Engineer: A loop tyrosine stands out among the helices of this site, on a TPR repeat protein from the Terrabacteria group. The binder is a nanobody, and both chains are numbered sequentially.

Target: MSELAKKENQIQLPYTIAYSDEVKTLSKALEADPNNPELWMKKGLAYKKQMCFREAIEAYSMGLTYDPFNMLLYRHRGHAYVNISRYAEAAADFEMGLRIDPENWDCWYHLGLAYHLMKDFKRAKKVYEGCRKVSYDGDSIIAVTDWYWITCMRMNDPEAAQKMIDLVDPAIETTDYSGGYKDRVMVYKGLDTPEHVLEVAATKDDHMFATYAYGIAVYYETHNEIDKAMNIYHKIVERDELWAGFAEHAAYERLYHWDNK

Starting binder: QVQLVESGGGLVQAGGTLKLSCAASGSISSFPLMAWYRQAPGKQRELVASINFLGRPKYADSVKGRFTISKDNAENTLYLRMNSLKPEDTAVYYCKASELGWFGIPAYWGQGTQVTVSS

The two are predicted to dock like this:
């Protein structure tokens, strides 16, 4: 969580942000049809677009009251729990999602993240192995490979890290959807330099920067370049446009929670 | 889902002004981030300016003080006002709208509008 996101959580959203027309429209629809879990899900998604994560969680929870085995509602609430650093609650929701649909890549991937952010690297590693088994396109493969590598390196298992990245063909086709994960994996493989990927990251908006740079910071940290790694983590958490992203949470946890606890 | 269409590009003399528009097919008030990128021939697409859901702008160093990003939620339109244009600003300019995604960054891109600045 960025410094701005931390401050906003303390000032009691939503009282400081006007709700979108989408939220207002869905609120009105729910007055007429309050037992509709799909409308509650849509309202939660509309709250998420405004980074109103607590309101999103409440909406998803209402949807689950009316459809308690809805995998998508668990998945969406799990995402919102990570957005507010409630990683144990997120893991529980993603696990329920996987109980309902064990093929859901998004639940596998984000369950791995939730465990990773709690420093449960053993569980994260195992979950990412499961995620890899349901990864069929280049974007999915490269993203899970990246986080598996990071998890293995953080638990001092470089042999497992190397085995996973060895399975990835450098020519793997990815789209912009995988947001710099291919660039990071090429550094892990020794096919690009961390300096070059940081130059690319500097041309991006804050969220893309965070995604590109986080893996490079981990690369430096696990190659004994600690000062460079810490500098990059700080640059990530200083940015505030999309403060609730995955790399932003990971950098924040590393800086403020993992060393001193 | 959301389509973005840029307009307002063209040929302009150095020192001139252009205003780019990006019309969205749906509501822009709910996007946590919107941005202008540009791509000059032979170069990577680079950020020019961004504006977050609170209306706070950010600018690339190369355009600070010359360019202004803004949006009009009622008209579902993103703007880029470009003053004091230089030949180095010659590029295709792209509009981007980002959703908060977890794995990837779900984003919508426009097709681009050409800006050419003659010396």
């Amino acid at each position: 969580m960025s410094e701005l996101a931390k401050k906003e959580n303390q000032i009691q959203l939503p009282y400081t942000i006007a709700y979108s027309d989408e939220v207002k429209t869905l609120s009105k629809a729910l007055e007429a049809d309050p037992n509709n879990p799909e409308l509650w899900m849509k309202k939660g998604l509309a709250y998420k677009k405004q980074m109103c994560f607590r309101e999103a969680i409440e909406a998803y929870s209402m949807g689950l009251t009316y459809d308690p085995f809805n995998m998508l509602l668990y998945r969406h609430r799990g995402h919102a729990y990570v957005n507010i650093s409630r990683y144990a609650e997120a893991a529980a929701d993603f696990e329920m999602g996987l109980r309902i649909d064990p093929e859901n890549w998004d639940c596998w991937y984000h369950l791995g993240l939730a465990y990773h952010l709690m420093k449960d690297f053993k569980r994260a590693k195992k979950v990412y192995e499961g995620c890899r088994k349901v990864s069929y396109d280049g974007d999915s493969i490269i993203a899970v490979t990246d986080w598996y590598w990071i998890t293995c390196m953080r638990m001092n298992d470089p042999e497992a890290a190397q085995k996973m990245i060895d399975l990835v063909d450098p020519a793997i086709e990815t789209t912009d959807y995988s947001g710099g994960y291919k660039d990071r994996v090429m550094v892990y493989k020794g096919l690009d330099t961390p300096e070059h990927v940081l130059e690319v990251a500097a041309t991006k908006d804050d969220h893309m920067f965070a995604t590109y740079a986080y893996g490079i910071a981990v690369y430096y940290e696990t190659h004994n370049e600690i000062d460079k790694a810490m500098n990059i983590y700080h640059k990530i958490v200083e940015r505030d446009e999309l403060w609730a992203g995955f790399a932003e949470h990971a950098a924040y946890e590393r800086l403020y929670h993992w060393d001193n606890k | 889902q959301v389509q973005l269409v840029e307009s307002g590009g063209g040929l302009v003399q150095a020192g001139g002004t252009l205003k780019l528009s990006c019309a969205a097919s749906g509501s822009i008030s709910s996007f946590p981030l919107m941005a202008w990128y540009r791509q000059a021939p032979g170069k990577q697409r680079e950020l020019v300016a961004s504006i977050n859901f609170l209306g706070r702008p950010k600018y690339a160093d190369s355009v600070k003080g010359r360019f202004t990003i803004s949006k009009d939620n009622a008209e579902n339109t993103l703007y880029l006002r470009m003053n004091s244009l230089k030949p180095e600003d010659t590029a295709v300019y792209y509009c981007k709208a980002s959703e908060l995604g977890w794995f990837g960054i779900p984003a919508y891109w426009g097709q681009g509008t050409q800006v050419t600045v003659s010396s």

Analyst: That tyrosine is the target's Y177, beside the binder's CDR3. All structures and binding changes here are a model's predictions, not observations.

Engineer: Take F to K at position 53, L to I at 54, G to M at 101 and G to S at 104. Binder F53 rests on target M51, L54 and G104 graze target I17 and Y177, and G101 has no steady partner. How does affinity change?

Analyst: It probably falls sharply. No reliable pose emerges, so no single substitution can be blamed.

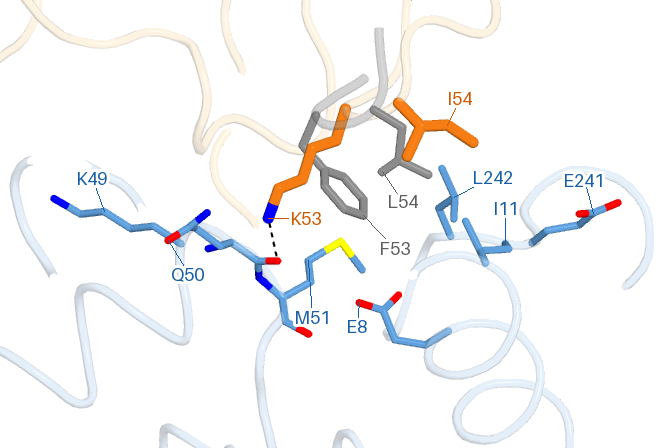
F to K at 53 and L to I at 54 near target M51 and E241, with old side chains gray, new ones orange and target residues blue. These views use one predicted model apiece and draw its polar contacts as dashes; only those that persist from model to model count as bonds in the text.

Engineer: What's the verdict on S to L at position 29, a CDR1 residue without steady contact?

Analyst: Favorable: stronger predicted binding, making this the parent sequence. Leucine finds no partner either, but binder P32 gains target K49 and M51, and binder R45 hydrogen-bonds to target K204. The effect may be indirect.

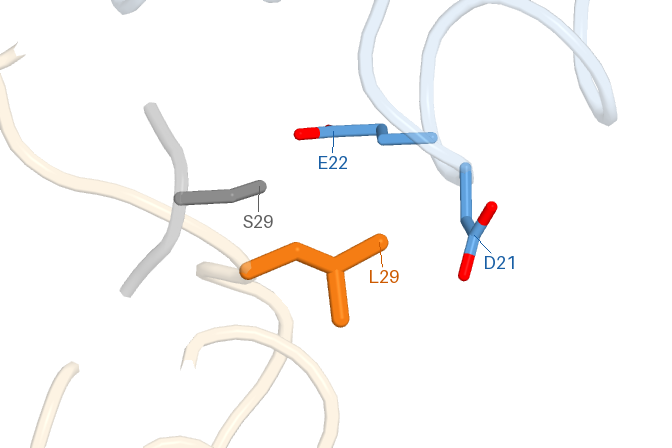
S to L at 29 near target D21 and E22.

Engineer: Next come L to S at position 29, S to G at 30, I to L at 105 and P to V at 106. Binder S30 brushes target K49 and Q50, I105 brushes target Y177, and the others lack steady contacts. A step backward?

Analyst: Yes, predicted binding worsens. Binder L105 packs against target H207 and V106 against target Y177, so the contacts don't explain the loss.

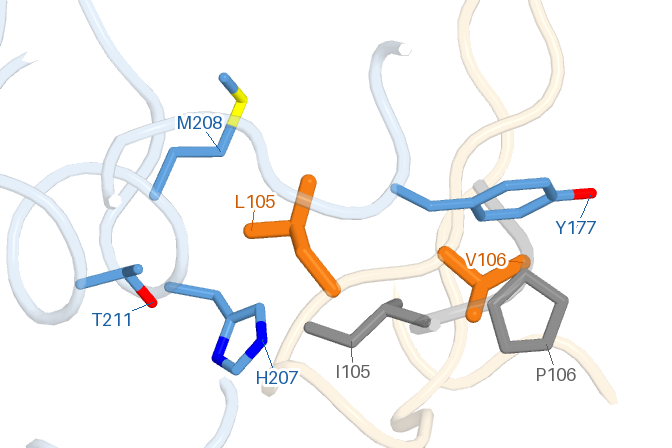
I to L at 105 and P to V at 106 near target Y177 and H207.

Engineer: Try I to L at position 28, S to N at 30, R to K at 56 and I to L at 105. Binder I28 and S30 graze target K49, I105 grazes target Y177, and R56 pairs with target D240. Is binding preserved?

Analyst: Preserved and improved, the model predicts, so this becomes the parent sequence. Binder K56 keeps the salt bridge, N30 packs on target K49, and P106 gains target Y177. No substitution earns the credit alone.

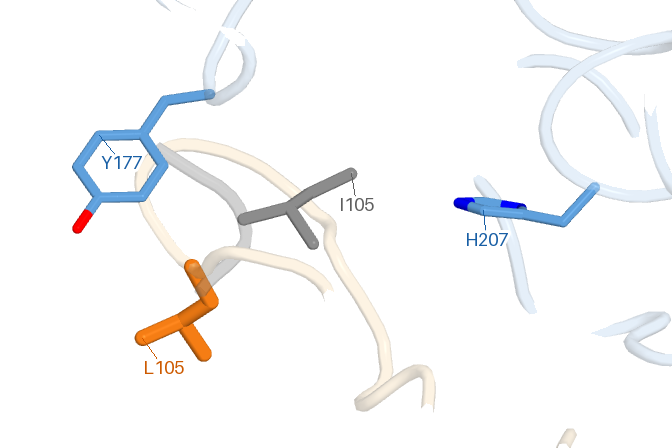
I to L at 105 near target Y177 and H207.

Engineer: Now K to P at position 96, L to I at 100, W to R at 102 and G to M at 104. K96 pairs with target D205, L100 packs on target F53 and L242, and W102 and G104 touch only lightly. What happens to affinity?

Analyst: It probably drops steeply, with no dependable pose. Proline removes the charge pair and may distort the base of CDR3, though the cause isn't isolated.

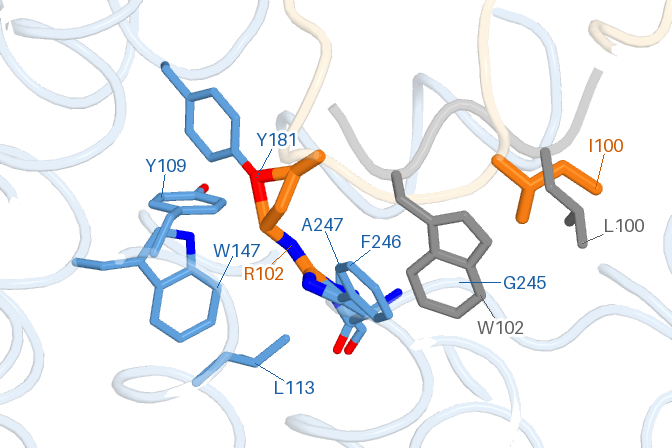
W to R at 102 and L to I at 100 near target Y109 and F246.

Engineer: Your verdict on G to R at position 101, which has no steady partner?

Analyst: Unfavorable: weaker predicted binding. Arginine only skims target K48, and despite gains elsewhere, binder F103 loses target D139 and A143. The loop may be rearranging.

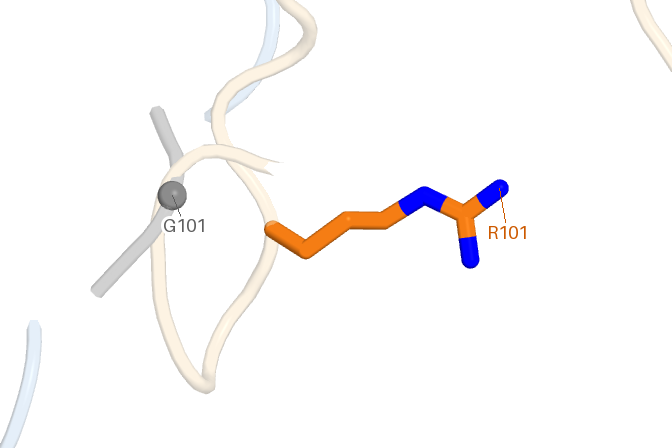
G to R at 101, with no target residue close enough to draw.

Engineer: Would G to F at position 101, that same unpartnered glycine, be a step backward?

Analyst: Yes, in the prediction. The ring merely grazes target N83. With both charged and aromatic replacements losing, glycine's smallness or flexibility probably matters.

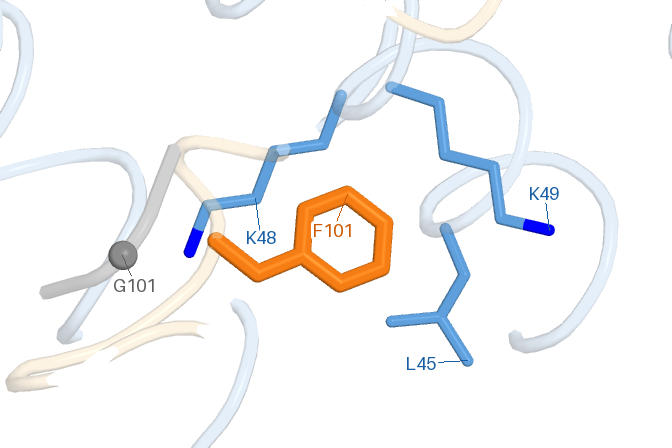
G to F at 101 near target L45, K48 and K49.

Engineer: Consider L to F at position 54, L to Y at 100, G to E at 101 and L to F at 105. L100 sits against target F53 and L242, L105 brushes target Y177, and the others have no steady contact. Is binding preserved?

Analyst: No, predicted binding is greatly reduced. Binder Y100 hydrogen-bonds to target N83 and F105 packs on target H207, but F103 again loses target D139 and A143. Replacing the glycine may contribute.

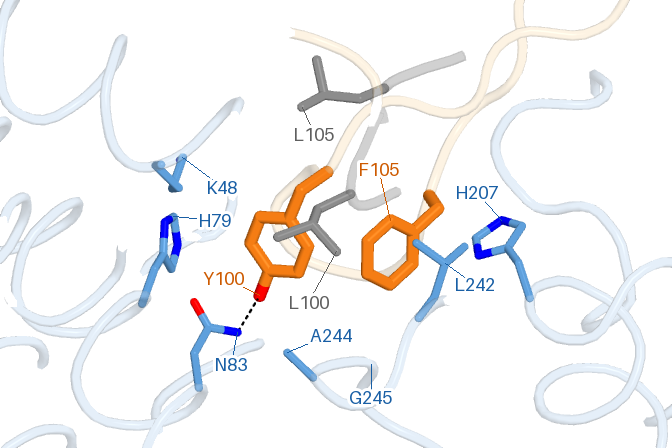
L to Y at 100 and L to F at 105 near target N83 and H207.

Engineer: What about P to V at position 32, S to G at 50, G to Y at 101 and F to S at 103? P32 touches target M51 and L242, S50 hydrogen-bonds to target E241, G101 is unpartnered, and F103 packs on target W105, Y109, D139 and A143.

Analyst: Affinity probably falls sharply. The hydrogen bond goes, binder K56 loses target D240, and serine leaves the ring's hydrophobic packing unreplaced. These losses plausibly add up.

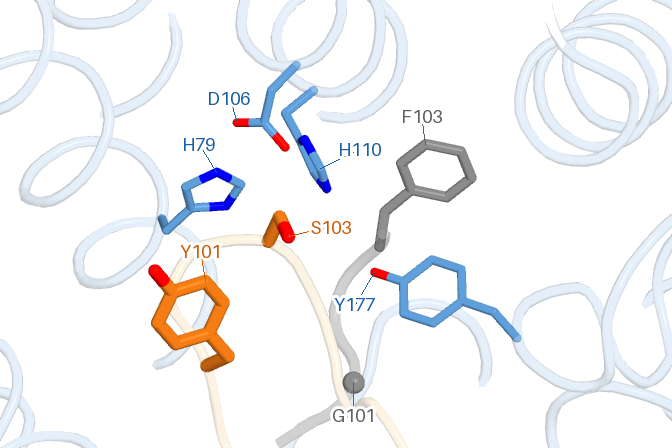
F to S at 103 and G to Y at 101 near target H79 and Y177.

Engineer: And the verdict on F to E at position 53, F to T at 103, G to L at 104 and L to F at 105? Binder F53 rests on target M51, F103 has that same packing, and the other two graze target Y177.

Analyst: Indifferent: no real predicted change, so the parent sequence stays. Binder T103 and F105 hydrogen-bond to target Y177, while L104 takes over target D139 and A143, perhaps compensating for the lost ring.

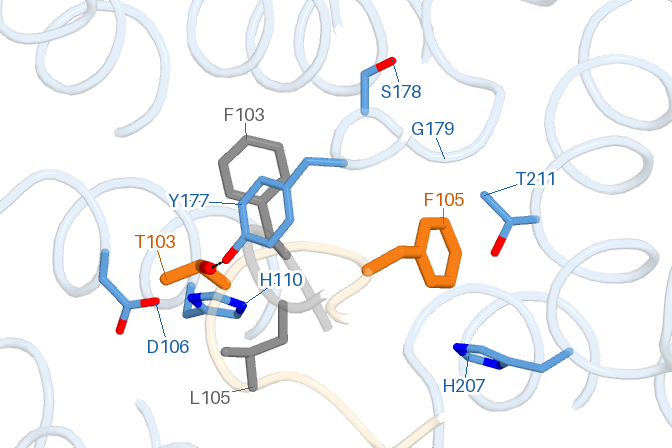
F to T at 103 and L to F at 105 near target Y177 and H207.

Engineer: Binder L33 lies against target D205 and E241. Is L to I at position 33 a step backward?

Analyst: Yes, modelled binding worsens. Isoleucine keeps target E241 but trades D205 for L242. Branching nearer the backbone may fit less well.

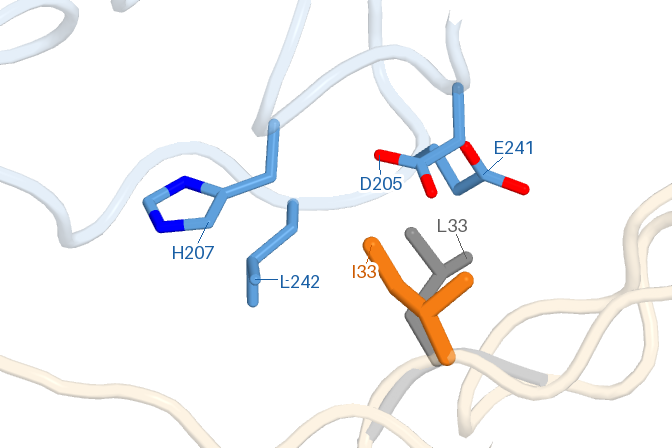
L to I at 33 near target D205, E241 and L242.

Engineer: Take L to V at position 29, P to K at 32, F to S at 53 and P to L at 106. L29 now contacts target S20, P32 and F53 share target M51, and P106 meets target Y177. Does binding hold?

Analyst: No, it's predicted to be far weaker, without a trustworthy pose. Losing both prolines might loosen the loops, but that is conjecture.

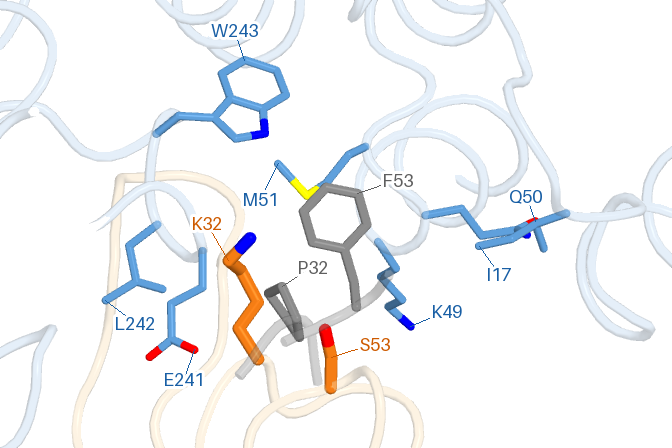
P to K at 32 and F to S at 53 near target M51 and L242.

Engineer: How does L to S at position 29 alone change affinity? The leucine packs on target S20.

Analyst: It probably raises it greatly, and this becomes the parent sequence. Serine keeps that contact and hydrogen-bonds to the backbone of target D21, while binder L100 gains target H207 and A244. Leucine won earlier, so the preference likely depends on the substitutions made since, perhaps at 28 and 30.

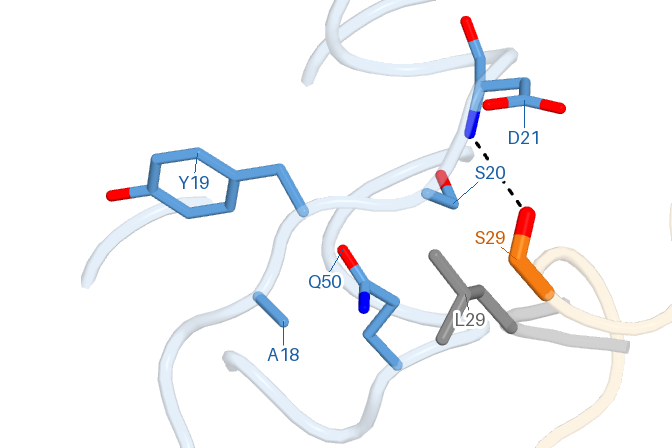
L to S at 29 near target S20 and D21.

Engineer: What's the verdict on S to L at position 29, S to I at 50, I to P at 51 and F to I at 103? The serines hydrogen-bond to target D21 and E241, I51 grazes target E241, and F103 packs among target W105, Y109 and Y177.

Analyst: Strongly unfavorable for predicted binding, and no credible pose appears. Both hydroxyls disappear, and proline may disrupt a strand.

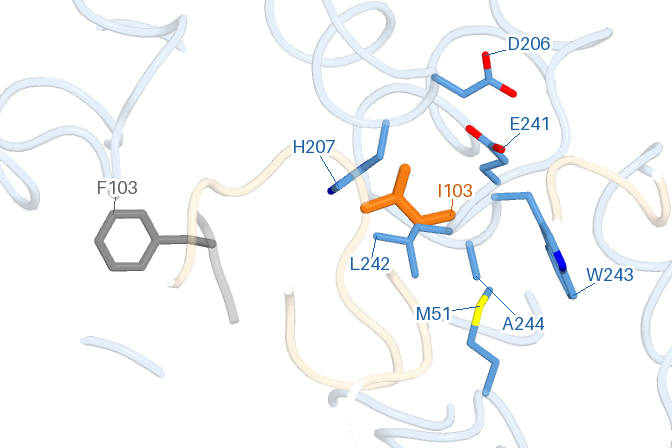
F to I at 103, laid onto the parent sequence's pose near target H207 and L242.

Engineer: Try P to Y at position 32, S to H at 50, L to H at 100 and W to L at 102. P32 and L100 touch target L242, S50 bonds to target E241, and W102 packs on target L45, K48, H76 and H79. A step backward?

Analyst: Yes, a large predicted one. The pose shifts: binder Y32 reaches target H207 and L102 meets target V82 and F246, while K56 swaps target D240 for E241. The new contacts apparently can't replace the old.

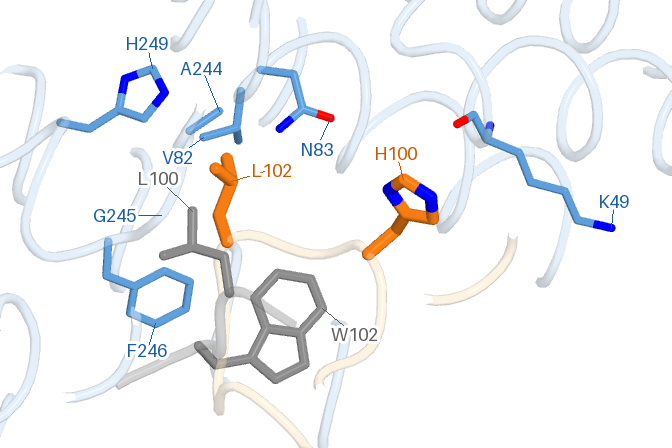
W to L at 102 and L to H at 100 near target V82 and F246.

Engineer: Which mutant is best overall?

Analyst: The one restoring serine at 29, predicted to bind far better than the start. It carries I to L at 28, S to N at 30, R to K at 56 and I to L at 105.

Final binder: QVQLVESGGGLVQAGGTLKLSCAASGSLSNFPLMAWYRQAPGKQRELVASINFLGKPKYADSVKGRFTISKDNAENTLYLRMNSLKPEDTAVYYCKASELGWFGLPAYWGQGTQVTVSS

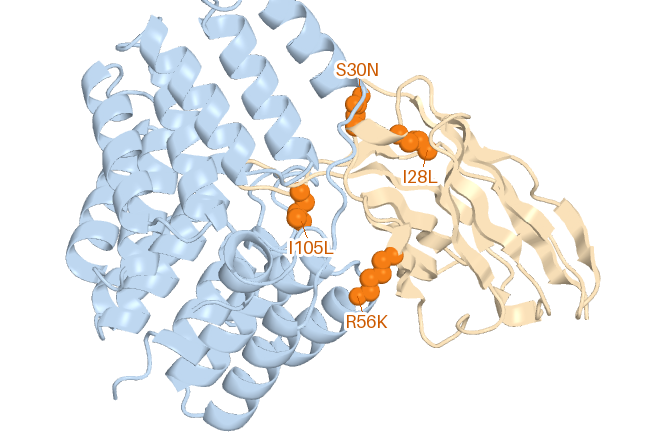
The final complex, target pale blue and binder pale orange, with changed side chains as orange spheres.

Engineer: So what does this target want?

Analyst: The predictions favor binder lysines at 56, 58 and 96 facing target D240, D206 and D205, with binder Y37 and S50 hydrogen-bonding to target D205 and E241. They favor hydrophobic CDR3 side chains at 100, 102, 103 and 105, with backbone bonds to target Y177, although several of these positions were only changed in groups or not at all. Leucine suits binder position 33, and serine suits 29 alongside L28 and N30. They disfavor bulk at 101, isoleucine at 33, and removing the ring at 103 without compensating packing.